# Mutating a minibinder against an AcrR family transcriptional regulator

The target was an AcrR family transcriptional regulator: MPKISAATVAQHRDEQIRAILDASIELMREDGALPGMGRIASRAGLARSSIYQYFPSRRELLIAITEDMTPRWLARVTGSMDRHTAPAERILAYLEANVELVASGDHAAGDALAAEPGIQEFVQNHAQALHERLLEPLVHELERLGVDDAEHYAVFLNAQLHTATGLLAQGLPAARVWELLRSITEPFLRSHEERD

Starting binder: SEARERFRRFSRAFFEFARFILKRAREVIDSGDGDPQELRQLRNQLKNLVHMYLAAKKEAVREDGDDDDDDDEVLELLEALE

Backbone model:
Amino acid sequence: MPKISAATVAQHRDEQIRAILDASIELMREDGALPGMGRIASRAGLARSSIYQYFPSRRELLIAITEDMTPRWLARVTGSMDRHTAPAERILAYLEANVELVASGDHAAGDALAAEPGIQEFVQNHAQALHERLLEPLVHELERLGVDDAEHYAVFLNAQLHTATGLLAQGLPAARVWELLRSITEPFLRSHEERD
Amino acid sequence: SEARERFRRFSRAFFEFARFILKRAREVIDSGDGDPQELRQLRNQLKNLVHMYLAAKKEAVREDGDDDDDDDEVLELLEALE
Repeated sequence: MPKISAATVAQHRDEQIRAILDASIELMREDGALPGMGRIASRAGLARSSIYQYFPSRRELLIAITEDMTPRWLARVTGSMDRHTAPAERILAYLEANVELVASGDHAAGDALAAEPGIQEFVQNHAQALHERLLEPLVHELERLGVDDAEHYAVFLNAQLHTATGLLAQGLPAARVWELLRSITEPFLRSHEERD
Repeated sequence: SEARERFRRFSRAFFEFARFILKRAREVIDSGDGDPQELRQLRNQLKNLVHMYLAAKKEAVREDGDDDDDDDEVLELLEALE
């Protein structure tokens, strides 16, 4: 039956592509650099030649990695927020998830892609889109919290987050960096809960 | 003007955040455990906000020219950065 056969082949192809992308991103997080095709194949449990069946060139693989990283980051943040219903709790989850993602090496992985010749503009456009997509849920929760001019508060919260994650490069553990960031941000958010 | 009103809302948000940073800094100093990493982070947070404020003020002055009410509070924040 061609439809069952075609769907099964498509599912297997998608699973293999997923495995290659997952292996690539894991190695980038670990190394802070773009892995060679042999390392990717080994991590994915595939022969090196098998990767080229799905990604005919290194450039096509790096494009696919770049396209996959934005929705991964966003899904991790929104997934953390979705464990909560109150806007202050959702914003705190947003902030904590971003600290954890920087600590896990996802930002360093993105920096390695941004340095790759031939795809720099493509990578930059995706990084910009990620920043814009991350801003939307933060603004929304600040509006739910009742703050006036939620866009400016969202920019300030993201600036505080960015500055705090600089401490990760100085060797502070993610839990401590989060504690420091929360010491400013949580009292601010709580003060707006009392207003409404 | 629209630019002046946008800057007034921005300025209000800026000073509210800055006061939370300064309040936390005072608590850390007063606690007596004086974590130098936390104090450096608070200083960097405030410095970043002041830079954002000055950039927004420059843009608003270019369009409208009136900015007199916030200067004393900004000077106090800059002094706290010492």

All structures and outcomes described here were computed, and none was measured.

Round 1. The binder variant with I to R at position 21 was predicted to associate far less readily than its parent, the starting design. I21, on the binder's first helix, had rested against target I184, whereas the variant could not be placed reliably on the target. A long, charged side chain probably suited this nonpolar spot poorly, and the parent was kept.

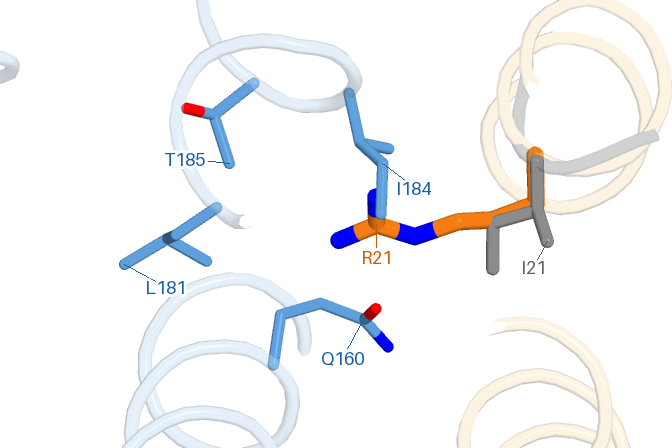
I to R at position 21, overlaid on the parent's pose, with the old side chain gray, the new one orange and target Q160, L181, I184 and T185 blue. These views use one predicted model apiece and draw its polar contacts as dashes; only those that persist from model to model count as bonds in the text.

Round 2. After L to A at position 22 and Q to F at position 45, predicted affinity stood far above the parent's. Position 22 made no lasting target contact either way. On the second helix, Q45 had hydrogen-bonded to target Q160 and touched T163. F45 gave up the hydrogen bonds but kept both neighbors and reached target L167 and I184, suggesting a gain from covering nonpolar surface, although this round did not separate the mutations. Both were carried into the new parent.

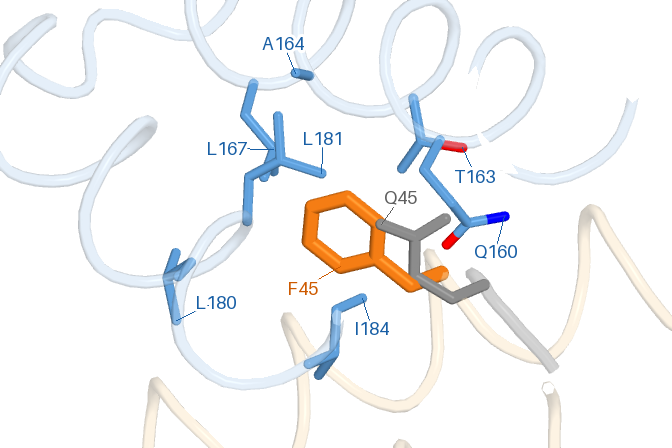
Q to F at position 45, among target residues including Q160, T163, L167 and I184.

Round 3. With F to D at position 10 and F to M at position 20, modelled target engagement was comparable to the parent's. D10 replaced the ring's packing against target H152 with a hydrogen bond and still touched F156. M20 retained target P187 and F188 but lost S191. With most contacts preserved, the pair was tolerated, but it was not adopted.

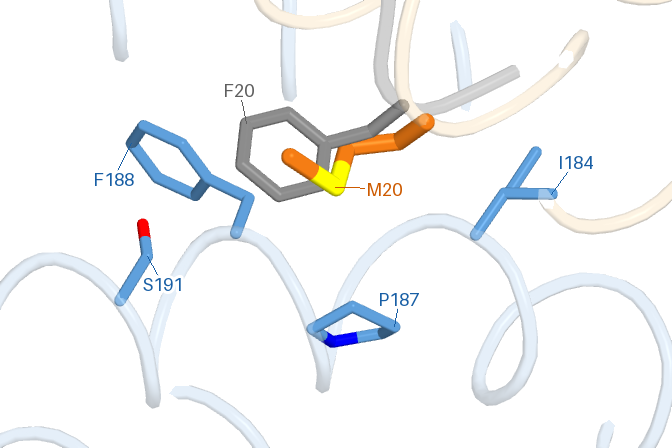
F to M at position 20, with target I184, P187, F188 and S191.

Round 4. Once the binder acquired R to Y at position 9, the complex was predicted to be much less stable. R9 had formed a salt bridge with target D149, while Y9 merely lay against it. Losing the positive charge beside this acidic residue was a plausible cause. The mutation was discarded.

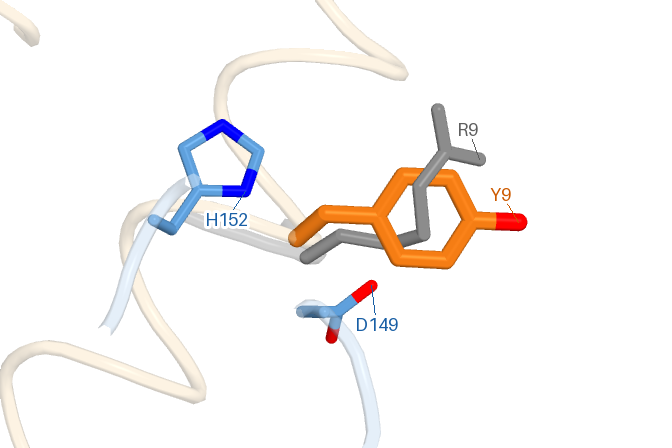
R to Y at position 9, with target D149 and H152.

Round 5. Given F to Y at position 17 and L to S at position 49, the binder was expected to bind far worse. F17 had nestled among target Y153, F156, L157, Q160 and F188; Y17 lost L157, reached I184 and hydrogen-bonded to T185. S49 still touched target F156 but traded packing against Q160 for a hydrogen bond. The new bonds may not have repaid the cost of burying hydroxyl groups. Neither mutation was kept.

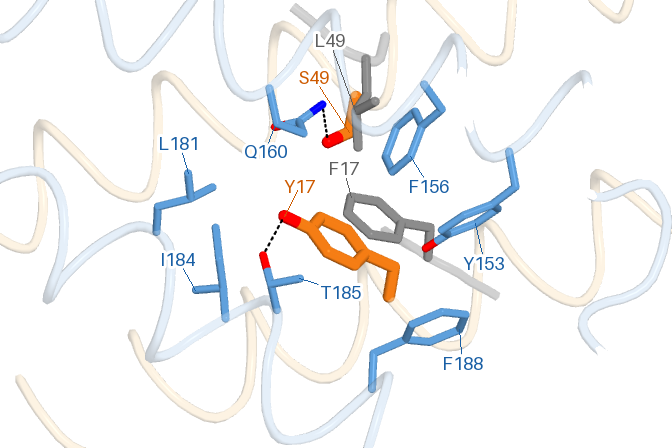
F to Y at position 17 and L to S at position 49, with target residues including Y153, F156, Q160 and T185.

Round 6. The variant with E to S at position 38 and F to L at position 45 was predicted to associate far less readily than the parent. E38 had leaned on target L180, whereas S38 only grazed R176. L45 contacted target Q160, T163 and L180 but no longer reached L167 or I184. Either smaller side chain could have been responsible, and both were dropped.

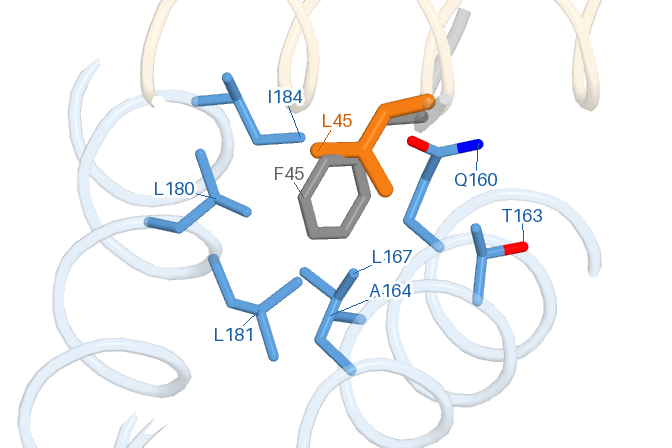
F to L at position 45, with target residues including Q160, L167, L180 and I184.

Round 7. After R to Y at position 24 and L to Q at position 42, computed affinity stood far below the parent's. R24 had lain against target S183 and I184, which L42 only brushed. No reliable bound arrangement emerged for the variant, so there were no new contacts to explain the loss. The parent remained.

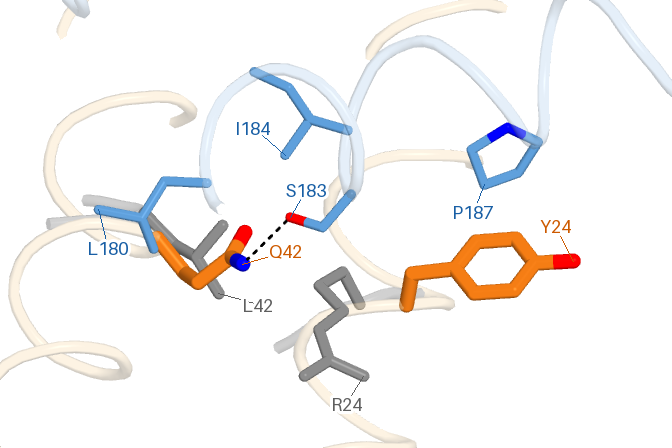
R to Y at position 24 and L to Q at position 42, with target L180, S183, I184 and P187.

Round 8. With F to L at position 14 and F to N at position 20, predicted engagement was greatly reduced. L14 lost the ring's contact with target F156 and scarcely reached Y153. N20 touched target I184 in place of P187, F188 and S191. Both mutations withdrew nonpolar contact, which probably mattered, though their shares were unknown. Neither was carried forward.

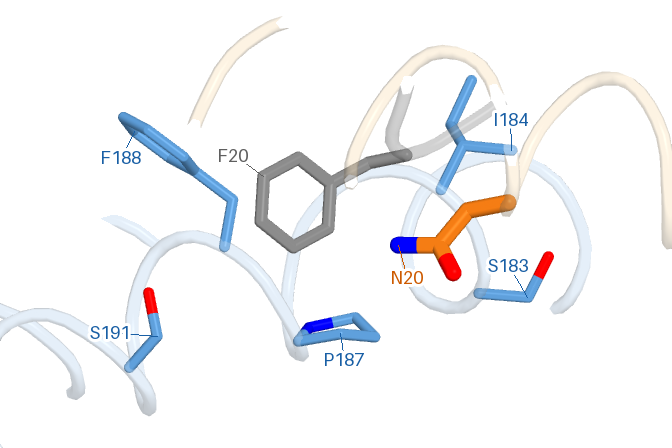
F to N at position 20, with target S183, I184, P187, F188 and S191.

Round 9. When the binder acquired I to L at position 21 and L to F at position 42, the modelled complex became far less stable. L21 touched target I184 as I21 had, and F42 turned a glancing contact into packing against target L180 and I184. These contacts did not explain the result, and the pair was set aside.

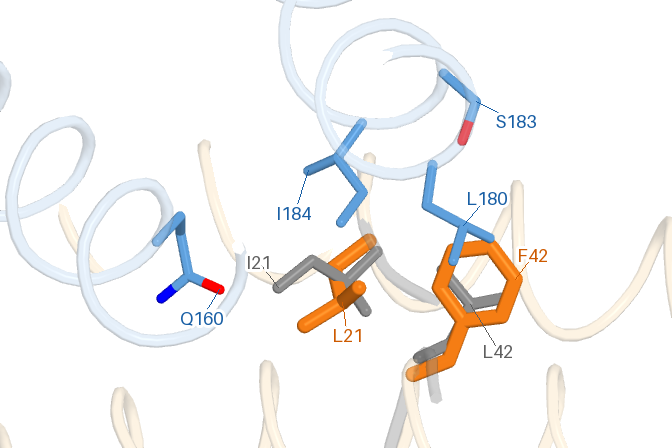
L to F at position 42 and I to L at position 21, with target Q160, L180, S183 and I184.

Round 10. Given F to Q at position 45, the binder was predicted to bind far worse. The restored glutamine hydrogen-bonded to target Q160 again but lost L167 and I184. Because binder A22 stayed in place, this reversal isolated the value of F45 and suggested that nonpolar coverage outweighed hydrogen bonding here. The parent kept F45.

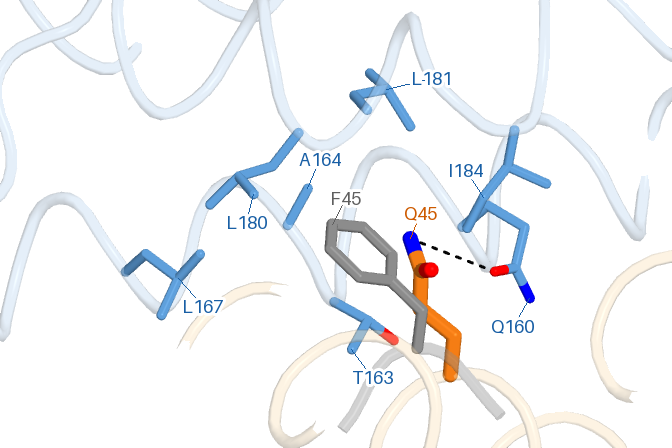
F to Q at position 45, with target residues including Q160, T163, L167 and I184.

Round 11. The variant with Q to E at position 37 was expected to associate about as readily as the parent. Neither residue held a lasting contact with the target, so the added charge presumably had little to act on. The mutation was not retained.

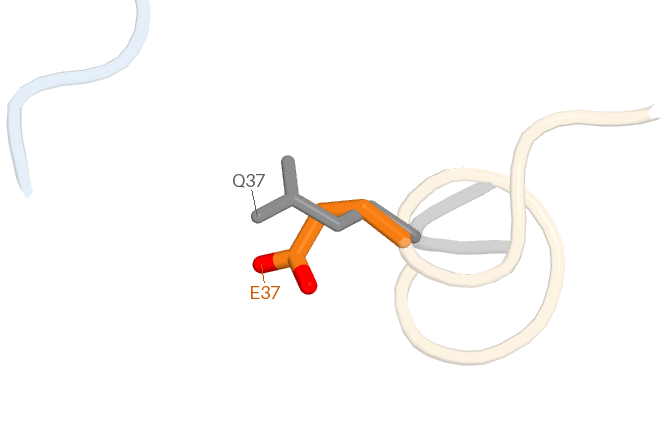
Q to E at position 37, with no target residue near enough to be drawn.

Round 12. After R to Y at position 24, now on its own, predicted affinity stood far below the parent's. Y24 kept target S183 but lost I184, and elsewhere the salt bridge from binder R12 to target D149 disappeared. The rigid ring may have shifted how the binder sat. Y24 was thus damaging even without the accompanying mutation of round 7, and R24 stayed.

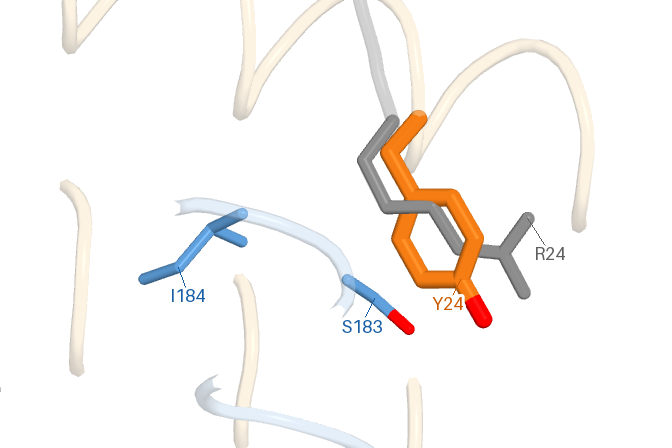
R to Y at position 24, with target S183 and I184.

Round 13. With R to K at position 9, computed engagement was comparable to the parent's. K9 lay against target D149 without arginine's salt bridge. Since tyrosine had also lacked the bridge yet fared far worse, a flexible, positive side chain near D149 may have mattered more than the bridge itself. The parent kept R9.

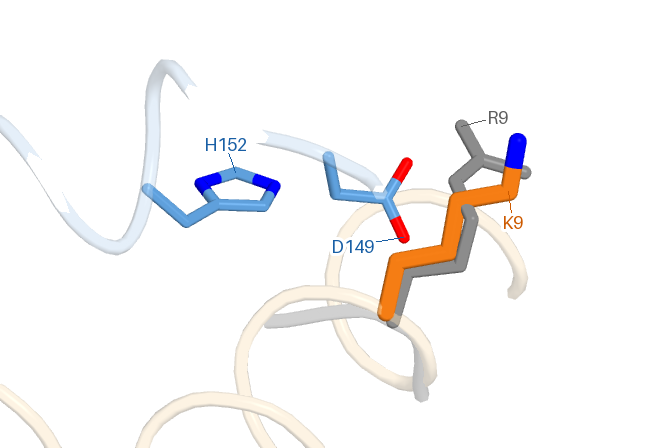
R to K at position 9, with target D149 and H152.

Round 14. Once the binder acquired L to Y at position 49, the complex was predicted to be about as stable as before. Y49 preserved leucine's packing against target F156 and Q160, and added hydrogen bonds to Q160 and the F156 backbone. Those bonds may only have replaced bonds to water. The mutation was not adopted.

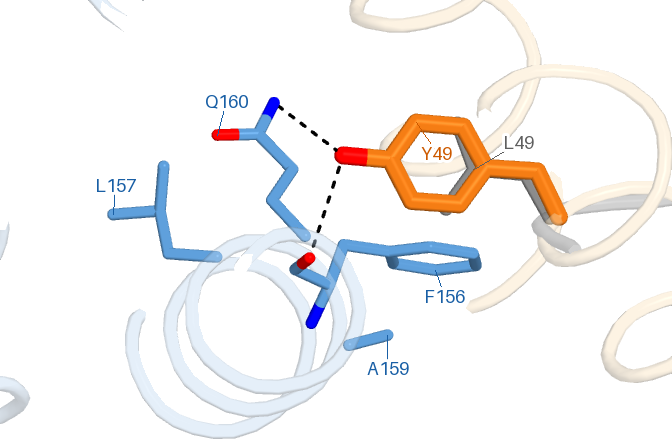
L to Y at position 49, with target F156, L157, A159 and Q160.

Round 15. Given E to H at position 16, the binder was expected to bind better. H16 kept the packing and hydrogen bond with target Y153 but gave up glutamate's hydrogen bond to H192 and salt bridge with R195. Elsewhere, binder A13, L42 and F45 gained contacts with target F156, I184 and A164 respectively, while binder R24 and L49 lost some packing. A better overall seating may have outweighed the lost polar bonds. This variant became the parent.

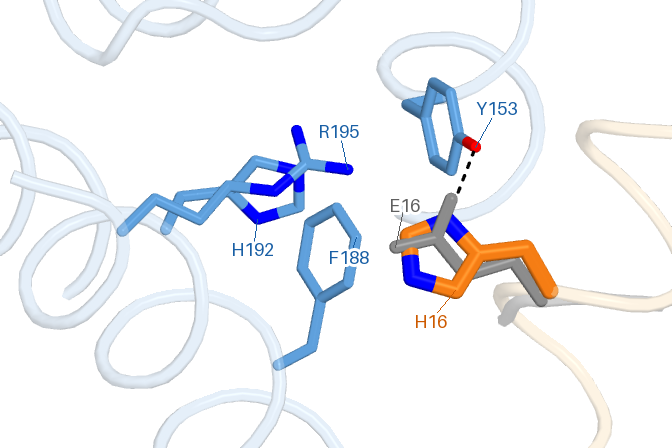
E to H at position 16, with target Y153, F188, H192 and R195.

Round 16. The variant with R to A at position 9 and N to I at position 48 was predicted to associate less readily than the new parent. A9 lost the salt bridge and hardly reached target D149 or H152. I48 replaced a hydrogen bond to target T163 with simple packing. Either polar loss could have contributed, and both mutations were dropped.

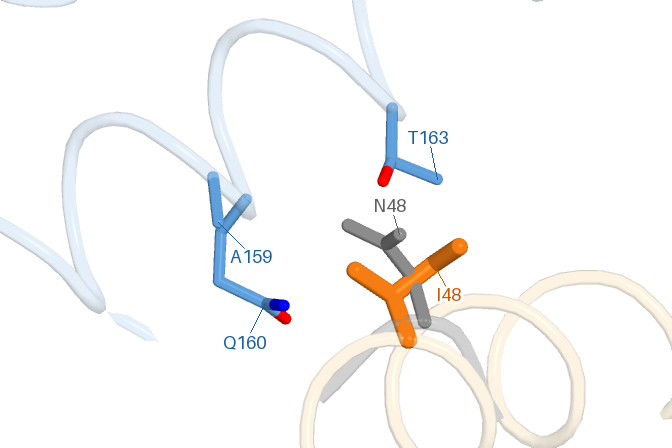
N to I at position 48, with target A159, Q160 and T163.

Round 17. After N to Q at position 44 and L to A at position 49, modelled affinity stood below the parent's. N44 had only skimmed target T163, whereas the longer Q44 hydrogen-bonded to target Q170. A49 still touched target F156 but probably covered less of it, which may have outweighed the new bond. The parent was unchanged.

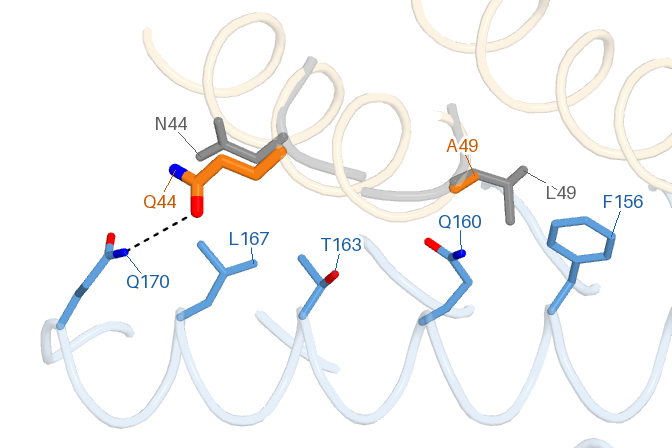
L to A at position 49 and N to Q at position 44, with target F156, Q160, T163, L167 and Q170.

Round 18. With A to V at position 13, predicted engagement was reduced. A13 had sat against target Y153 and F156, and V13 also reached D149 and H152. However, binder F17 lost target Y153 and binder L42 lost target I184, suggesting that the branched side chain crowded a close fit. A13 was retained.

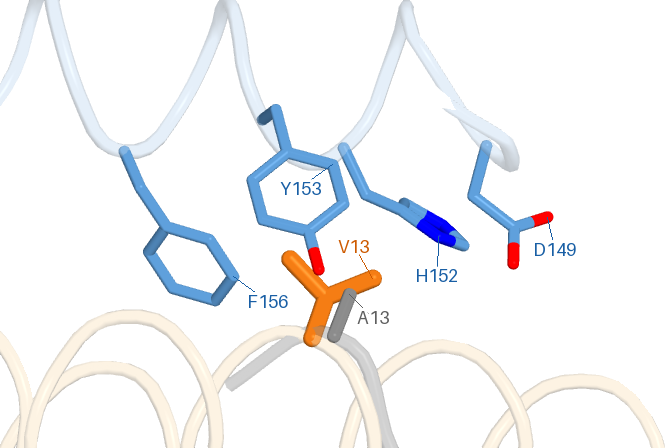
A to V at position 13, with target D149, H152, Y153 and F156.

The best design came from round 15 and was predicted to bind far better than the start, with a confidently modelled interface. It carried L to A at position 22, Q to F at position 45 and E to H at position 16.

Final binder: SEARERFRRFSRAFFHFARFIAKRAREVIDSGDGDPQELRQLRNFLKNLVHMYLAAKKEAVREDGDDDDDDDEVLELLEALE

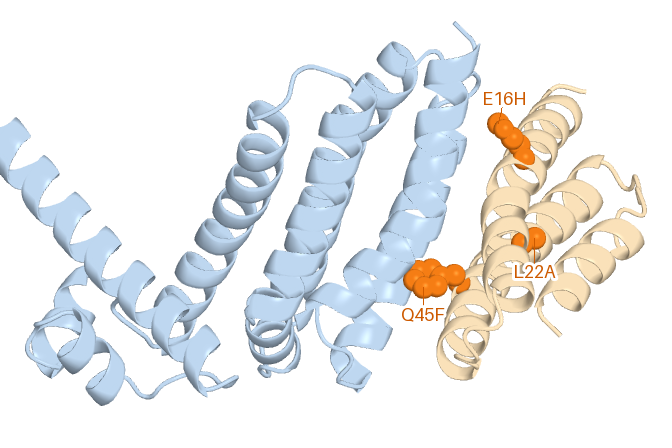
The whole final complex, with the target pale blue, the binder pale orange and the side chains that differ from the start as orange spheres.

Against this target, the predictions favored a largely nonpolar face spanning two binder helices. The clearest preference was for phenylalanine at position 45, reaching from target Q160 and T163 to L167 and I184. Histidine was favored over glutamate at position 16 beside target Y153, small alanine over valine at 13, and arginine or lysine at 9 near target D149. Isoleucine at 21 and arginine at 24 suited the region around target S183 and I184. Less certainly, since the evidence came mostly from paired mutations, the predictions favored phenylalanine at 14 and 17 and leucine or tyrosine at 49, all around target F156, and phenylalanine or methionine at 20 against target P187 and F188. They argued against arginine at 21, tyrosine at 9 or 24, and trading the nonpolar reach of position 45 for hydrogen bonds.